Q: The target is an alanyl-transfer RNA synthetases family profile domain-containing protein from Actinomycetota.

Target sequence: MSIGSVEELAPRDSYLHTNEGKVLAVYEDGIVLDRTVFYARGGGQPGDVGVIRWDGGEAEIIDTFRKDGVPFHQVAPGSVLPDPGTPVEAVIDWDRRYLTMRTHTALHALSGVVFRDFGAKVTGGNMIPGEARMDFELDGISVEFGKMVEDRLNAELVKGYPTEIIEMAREEALQDPDLIRTKVNLIPEYVKMIRVVDIVGLDRQADGGTHVASTLEVGRVEVVKTESKGRENKRMRIRIVGPAAPPSPEEG

Starting nanobody: QVQLQESGGGLVQAGGSLRLSCAASGGKHRPFAMAWFRQAPGKAREFAAGIKVGDSSTDYEDSVKGRFTISRDNAKNTMYLQMNSLKPEDTAVYYCAATPYYSEFFSYSESRFDYWGKGTQVTVSS

Modelled complex:
């Protein structure tokens, strides 16, 4: 008996905190749902944690990742598990998710700033809630360079660039200079529709993760360390500091 | 800040065994992966054994497969390396390493690890 299709809600609306759903399958260490707000780890973004609740119980979710192509909600050891077919409420740890969204958008903005001002392309990036590291094709790096990048990044973030989600055909994406510089051509050929995260006017990348709707919501960022990982391979480590900035006052 | 403390090194005759320990403390985030690296005299530091925290999957450098076993006790937040059938070429400083960062195409390269212990000496006499 195969698992039916799973509706993944996080890529469609990253601001959803909960969903009602149904258990499709149960394993010794996890649960598959018919629909879920939980983000399955990928693209350098960690998976969501939270709880799944039903009549008669709940289970703590300690990670979310893909198993056989669908989101797998890993339960804490010793959890009582529901039966297949059970109606449930899926509830993510929203504070963790939102901090992750702020962090992810900060990384994309950093990529855009570094490319715009220094011509350097990103070669890798990883995050945890509130902290990240990003690698660049750069000749040199220093504490002074890191501070300059920090200042420029924060100056851009306060401008409140909107973040938009675009789906486009792979053929179209391969013709986009901004996507080529952020390595869309490295996505496997079997992926025919490319999800693009566009910080409008600053950075475009193929990306499946969750982001804030405006760079104002990122808040302030610090570059806390710079490292050389080799010739033309430099690393910056960043930290999200303080609260998100409020939306622009001209809201309708 | 994550702090890693190795113990269990020492002098042992060829064919003997040692068990290394790495106690982790001070982290806000669960590690994604932990590993043992080793540095023989005059050589670069190289991967020996690794473990992913979430599913306990392991990986080993070819020269230690079948002789070394990596494990982790989540309750004690401690990683272990059981080293059996030791050879003189296993002589090295052994370092514990950890990273909190998930990576889709993870490999046990030195650059993937963010926190390092100070190392413990293992010397295998012939």
């Amino acid at each position: 008996m195969s698992i039916g299709s799973v509706e993944e809600l996080a890529p469609r609306d990253s601001y959803l905190h909960t969903n009602e759903g149904k258990v499709l399958a149960v394993y010794e260490d996890g649960i598959v749902l018919d629909r879920t707000v939980f983000y399955a780890r990928g693209g350098g973004q960690p998976g969501d944690v939270g709880v799944i609740r039903w009549d008669g119980g709940e289970a703590e979710i300690i990670d979310t990742f893909r198993k056989d192509g669908v989101p797998f909600h890993q339960v804490a050891p010793g959890s009582v598990l529901p039966d297949p077919g059970t109606p449930v409420e899926a509830v993510i740890d929203w504070d963790r998710r939102y901090l992750t969204m702020r962090t992810h958008t900060a990384l994309h903005a950093l990529s855009g700033v570094v490319f715009r001002d220094f011509g350097a392309k990103v070669t890798g990036g990883n995050m945890i809630p509130g902290e990240a590291r990003m690698d660049f094709e750069l000749d040199g790096i220093s504490v002074e360079f890191g501070k300059m990048v920090e200042d420029r990044l924060n100056a851009e973030l306060v401008k409140g660039y909107p973040t938009e989600i675009i789906e486009m055909a792979r053929e179209e994406a391969l013709q986009d200079p901004d996507l080529i510089r952020t390595k869309v051509n490295l996505i496997p050929e079997y992926v025919k529709m490319i999800r693009v995260v566009d910080i409008v006017g600053l950075d475009r990348q193929a990306d499946g993760g969750t982001h804030v709707a405006s760079t104002l919501e990122v808040g302030r960022v610090e570059v806390v360390k710079t490292e050389s990982k080799g010739r033309e391979n430099k690393r910056m480590r960043i930290r999200i500091v303080g609260p998100a900035a409020p939306p622009s006052p001209e809201e309708g | 800040q994550v702090q890693l403390q190795e113990s269990g090194g020492g002098l042992v005759q060829a064919g003997g065994s040692l068990r290394l320990s790495c106690a982790a403390s001070g982290g806000k985030h669960r590690p994604f992966a932990m590993a043992w690296f080793r540095q023989a005299p005059g050589k670069a530091r190289e991967f020996a054994a690794g473990i992913k925290v979430g599913d306990s999957s392991t990986d080993y450098e070819d020269s230690v497969k079948g002789r070394f076993t990596i494990s982790r006790d989540n309750a004690k937040n401690t990683m272990y390396l059981q080293m059996n059938s030791l050879k003189p070429e296993d002589t090295a400083v052994y370092y514990c390493a950890a990273t909190p960062y998930y990576s889709e195409f993870f490999s046990y390269s030195e650059s993937r690890f963010d926190y390092w212990g100070k190392g413990t000496q293992v010397t295998v006499s012939s």

A: Every structure and outcome discussed here is predicted by computation, not measured.

Q: Numbering sequentially along each chain, the first step gives the binder aspartate in place of Gly54 in CDR2 and threonine in place of Ser103 in CDR3. The old residues graze the target's Gln74 and Asn126, respectively. What happens?

A: The design scores far below the start, which remains the reference, our best design so far. Asp54 forms a salt bridge with target Arg41, and Thr103 still grazes Asn126. These contacts don't explain the drop.

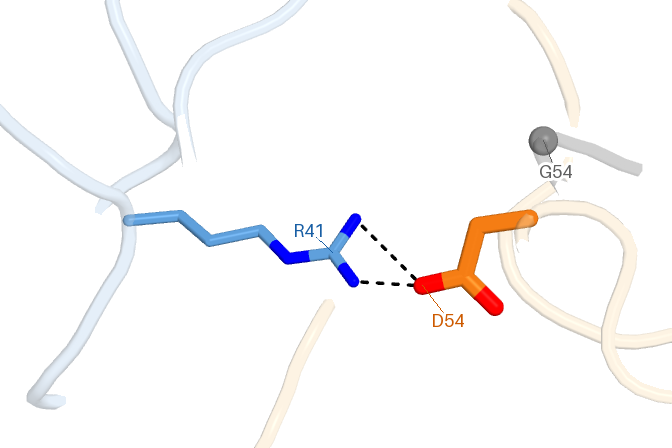
Aspartate in place of Gly54 near target Arg41, with the old residue gray, the new one orange and the target blue. Dashes in these pictures mark polar contacts in a single prediction; the description keeps to bonds found in a majority of the models.

Q: What about aspartate in place of Lys52 in CDR2, with tyrosine in place of Phe105 in CDR3? Neither old residue touches the target consistently.

A: This scores above the start and becomes the reference. Asp52 makes a salt bridge with target Arg41, while Tyr105 brushes target Leu186 and Pro188. The binder's Phe32 and Asp55 also engage Arg41 now, and its Arg30 hydrogen-bonds to target Gln74. Swapping positive charge for negative beside an arginine plausibly helps, though neither change is tested alone.

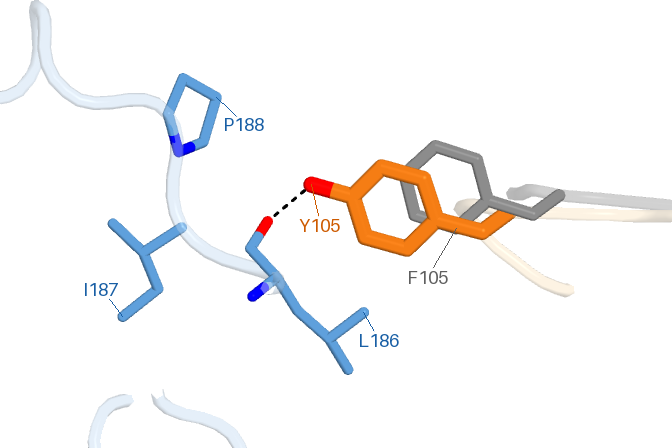
Tyrosine in place of Phe105, with target Leu186, Ile187 and Pro188.

Q: Next come aspartate in place of Ser103 and threonine in place of Asp114, both in CDR3. The serine skims target Asn126, and Asp114 forms salt bridges with target Arg133 and Arg237.

A: By the model, this is far less likely to bind than the reference. The binder cannot be placed reliably, so its contacts are unknown. Removing the partner of two arginines could be costly, but so could replacing the serine.

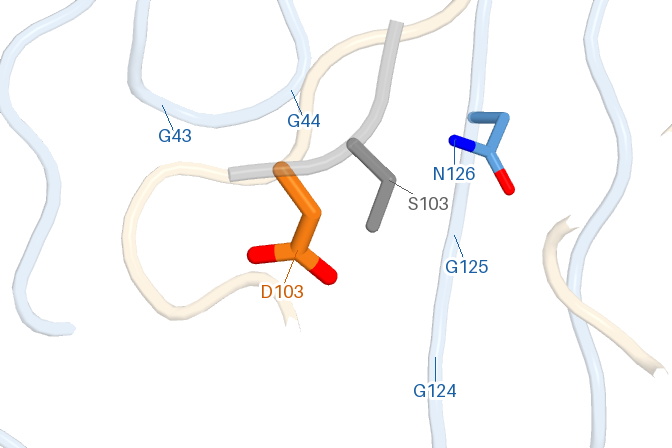
Aspartate in place of Ser103, with target Gly43, Gly44, Gly124, Gly125 and Asn126.

Q: And phenylalanine in place of Thr99, with tyrosine in place of Ser103? These CDR3 residues lightly touch target Arg133 and Asn126, respectively.

A: The pair scores far below the reference. No trustworthy arrangement of the complex emerges. Two aromatic rings may be too bulky where small residues sat, although there are no contacts to confirm it.

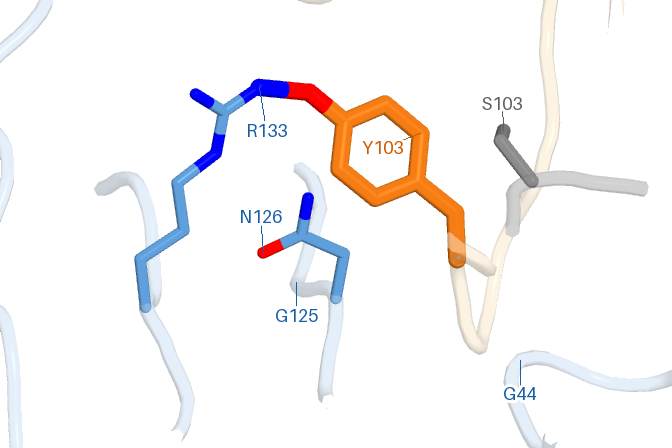
Tyrosine in place of Ser103, with target Gly44, Gly125, Asn126 and Arg133.

Q: In CDR1, Phe32 rests against target Arg41. How does tryptophan in place of Phe32 fare, together with asparagine in place of Tyr105, which brushes target Leu186 and Pro188?

A: It scores far below the reference. Trp32 only grazes Arg41, Asn105 has no lasting contact, and binder Arg30 loses its hydrogen bond to target Gln74. The larger ring may fit poorly against the arginine, though losing the tyrosine could also matter.

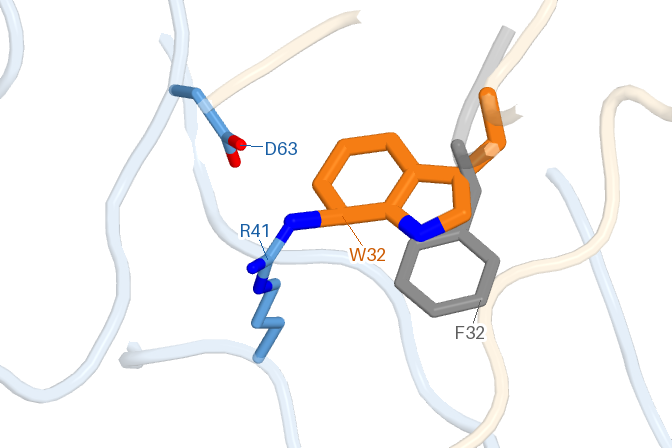
Tryptophan in place of Phe32, with target Arg41 and Asp63.

Q: Suppose we put methionine in place of Phe32, beside target Arg41, and phenylalanine in place of Tyr101. That CDR3 tyrosine lies against target Asn126, Met127, Ile128, Ala132 and Arg133.

A: Binding becomes much less likely, by the model. Phe101 keeps those contacts, but Met32 has no stable partner, and binder Arg30 loses its links to target Asp63 and Gln74. That pattern suggests the flexible methionine is a poor substitute for a flat ring.

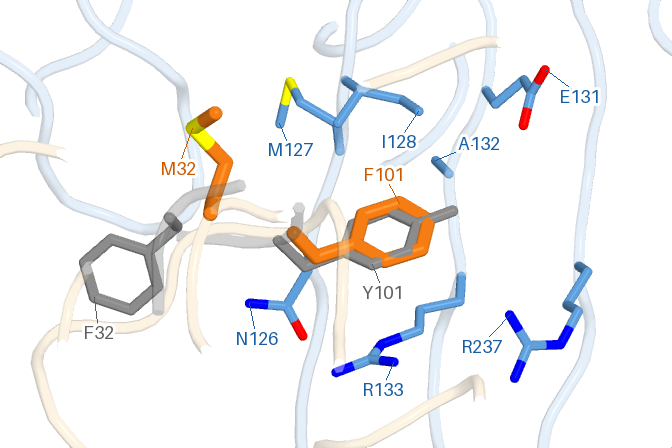
Phenylalanine in place of Tyr101 and methionine in place of Phe32, with target residues including Asn126, Ile128 and Arg133.

Q: What of isoleucine in place of Val53 in CDR2 and isoleucine in place of Pro100 in CDR3? The valine has no regular contact, while the proline sits against target Ile128.

A: This step scores below the reference. Ile53 remains unengaged and Ile100 still meets Ile128, but binder His29 loses contact with target Pro129, and binder Arg30 its salt bridge to Asp63. Proline's rigidity may help position the neighbouring loop, though the two changes aren't separated.

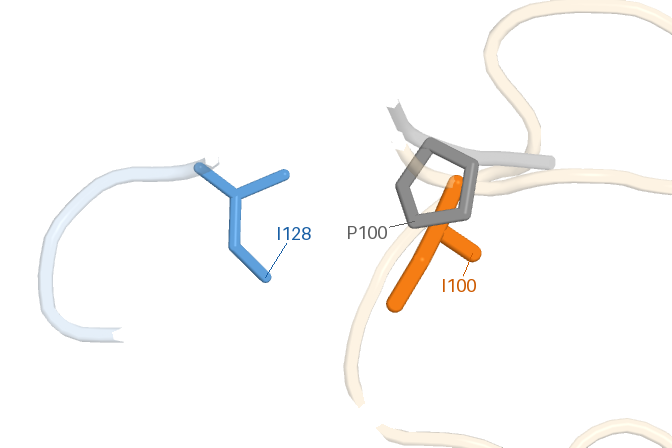
Isoleucine in place of Pro100, with target Ile128.

Q: Now take glutamine in place of Phe32 and glutamate in place of Thr99. The ring leans on target Arg41, and the threonine just reaches target Arg133.

A: The result is less likely to bind than the reference, by the model. The binder shifts, leaving Gln32 skimming Arg41 and Glu99 without a steady partner. New contacts form with target Phe65, Gly43 and Asn126, but binder His29 leaves Ile128 and Pro129, and binder Arg30 loses its salt bridge to Asp63. The gains apparently fail to offset the disturbance to CDR1.

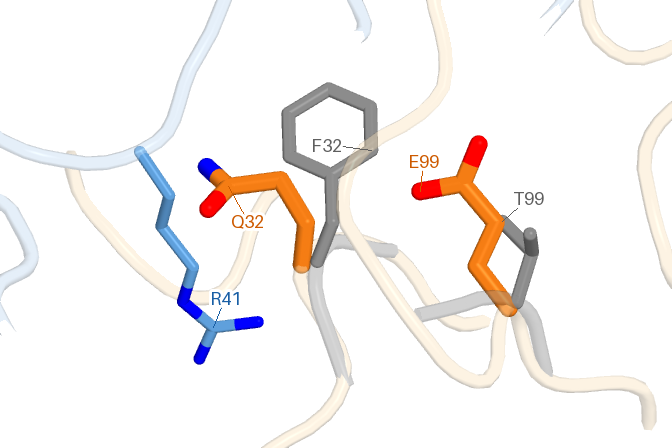
Glutamine in place of Phe32 and glutamate in place of Thr99, with target Arg41 and the old binder laid onto the new pose.

Q: What does aspartate in place of Arg112 do? This CDR3 arginine makes a backbone hydrogen bond to target Arg133.

A: It scores above the reference and is carried forward, joining Asp52 and Tyr105. Asp112 keeps the backbone bond and adds salt bridges with target Arg133, Lys229 and Arg235. The likely reason is charge complementarity: a positive side chain facing a positive patch gives way to a negative one.

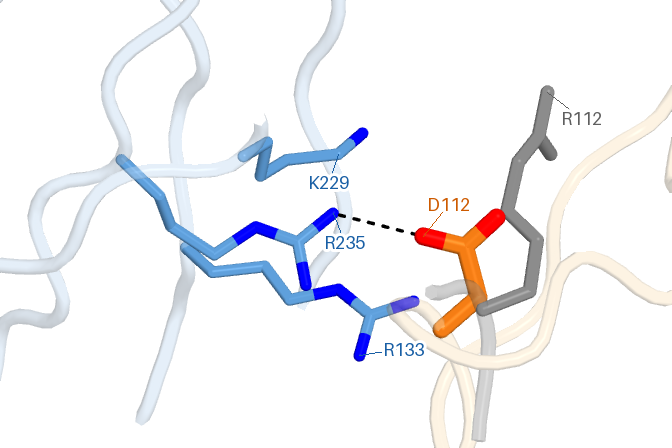
Aspartate in place of Arg112, with target Arg133, Lys229 and Arg235.

Q: How about tyrosine in place of His29, the CDR1 residue resting on target Ile128?

A: It scores about level with the new reference, so histidine stays. Tyr29 lies against Ile128 and target Pro129 and hydrogen-bonds to the proline's backbone. The extra bond brings no clear benefit, perhaps because it merely replaces bonds to water.

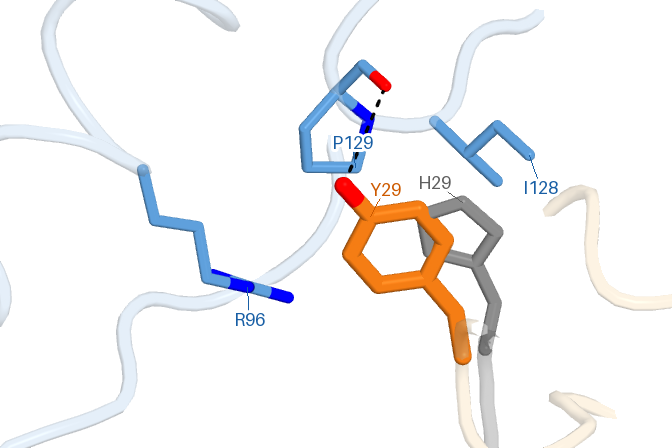
Tyrosine in place of His29, with target Arg96, Ile128 and Pro129.

Q: Then there is serine in place of Asp52, with phenylalanine in place of Tyr105. The aspartate pairs with target Arg41, and the tyrosine grazes target Pro188.

A: The model makes this far less likely to bind. Neither new residue holds a contact, binder Asp55 leaves target Phe65, and binder Asp112 loses its bridges to Arg133 and Lys229. This fits a need for negative charge near Arg41, but positions 52 and 105 again change together.

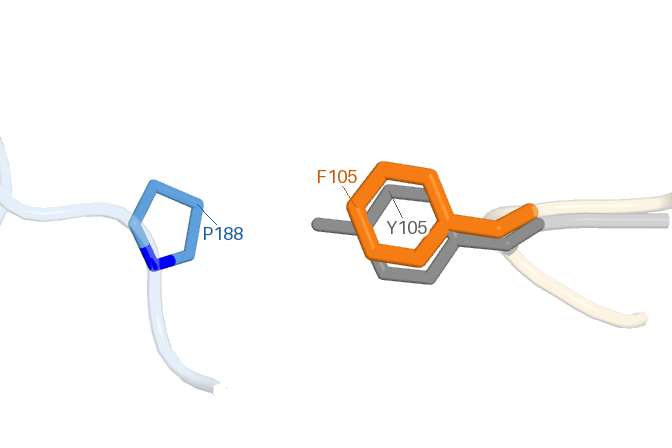
Phenylalanine in place of Tyr105, with target Pro188.

Q: What happens with just isoleucine in place of Phe32, the ring against target Arg41?

A: The design scores below the reference. Ile32 still lies against Arg41, so contact alone doesn't explain the difference. An aromatic face can attract arginine's positive group through a cation–pi interaction, which may be what isoleucine lacks.

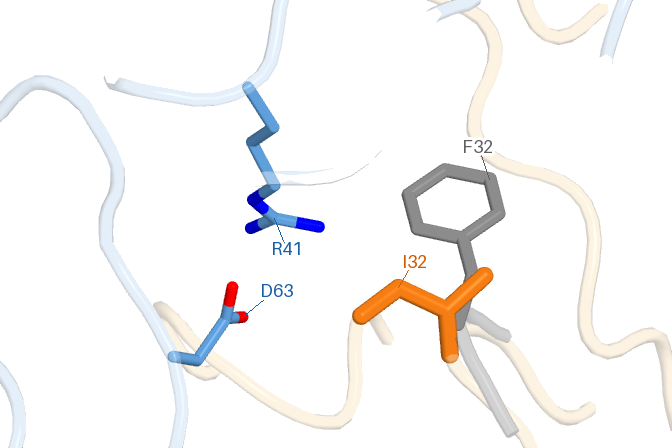
Isoleucine in place of Phe32, with target Arg41 and Asp63.

Q: Consider glutamine in place of Arg30 and leucine in place of Phe32. On the target, the arginine touches Ile62, pairs with Asp63 and hydrogen-bonds to Gln74, while the ring meets Arg41.

A: Together they score far below the reference. Gln30 keeps none of those contacts, and Leu32 only brushes Asp63. In CDR2, Gly54 loses its backbone bond to Gln74 and Asp55 its bridge to Arg41. The original pair probably helps seat both loops, though each residue's share is unclear.

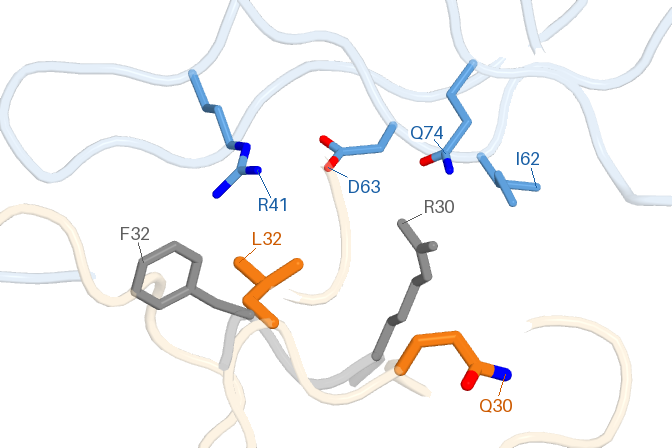
Glutamine in place of Arg30 and leucine in place of Phe32, with target Arg41, Ile62, Asp63 and Gln74.

Q: And phenylalanine in place of Tyr101 by itself? The tyrosine covers target Asn126 through Ile128, plus Ala132 and Arg133.

A: By the model, it is about as likely to bind as the reference, which keeps its tyrosine. Phe101 covers the same surface and also target Glu131, so the hydroxyl appears dispensable. This points to methionine at 32 as the trouble in the earlier pairing, although that step used the previous reference.

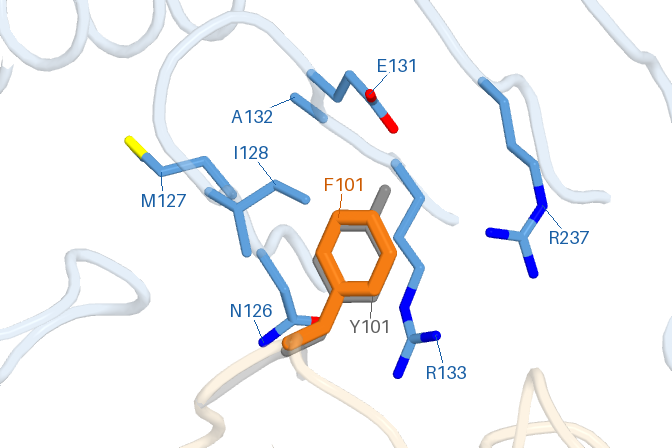
Phenylalanine in place of Tyr101, with target residues including Asn126, Ile128, Glu131 and Arg133.

Q: What about tryptophan in place of His29, which touches target Ile128?

A: That scores far below the reference. Trp29 finds no stable contact, and binder Glu104 loses its hydrogen bond to the backbone of target Gly43. Since histidine and tyrosine are both tolerated, the fused rings are probably too bulky here.

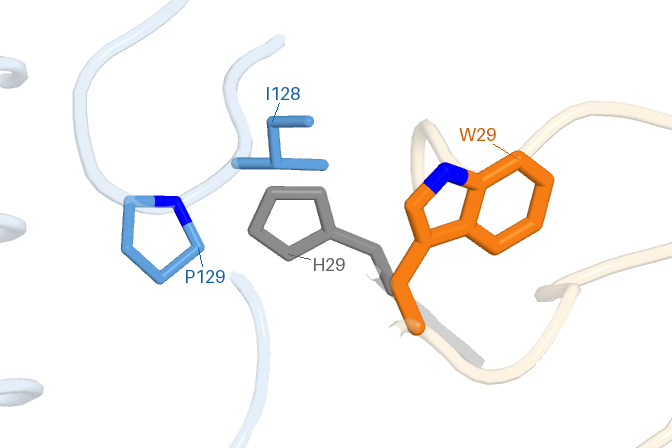
Tryptophan in place of His29, with target Ile128 and Pro129.

Q: Which design comes out best overall?

A: The one with aspartate in place of Lys52, tyrosine in place of Phe105 and aspartate in place of Arg112. It scores far above the start, and its interface is predicted with confidence.

Final sequence: QVQLQESGGGLVQAGGSLRLSCAASGGKHRPFAMAWFRQAPGKAREFAAGIDVGDSSTDYEDSVKGRFTISRDNAKNTMYLQMNSLKPEDTAVYYCAATPYYSEYFSYSESDFDYWGKGTQVTVSS

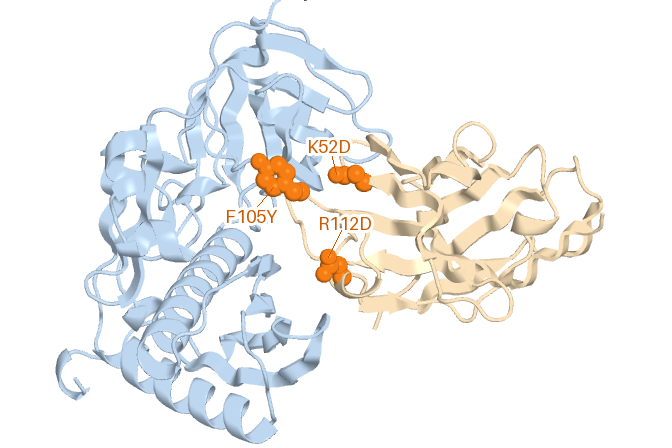
The final complex, with the target pale blue, the binder pale orange and the side chains that differ from the start as orange spheres.

Q: So what does this target want from a binder?

A: The predictions favor acidic side chains facing its two positive sites: binder Asp52 and Asp55 at target Arg41, and binder Asp112 and Asp114 at the patch of Arg133, Lys229, Arg235 and Arg237. Placement appears to matter, since designs adding acids at 54, 99 or 103 score lower, each alongside another change.

They also favor the binder's Phe32 against Arg41, its Arg30 reaching target Asp63 and Gln74, and tyrosine or phenylalanine at 101 across the target strands around Ile128. Binder Pro100 and histidine or tyrosine at 29 complete that patch, while binder Tyr102 and Glu104 hold the target loop from Arg41 to Gly44. Tyrosine at 105 is worth retaining, though its own contribution is unresolved.

The predictions argue against tryptophan at 29 and against replacing Phe32. Every design that replaces Ser103 also scores far lower, so that small side chain is the safer choice, even though it is never changed alone.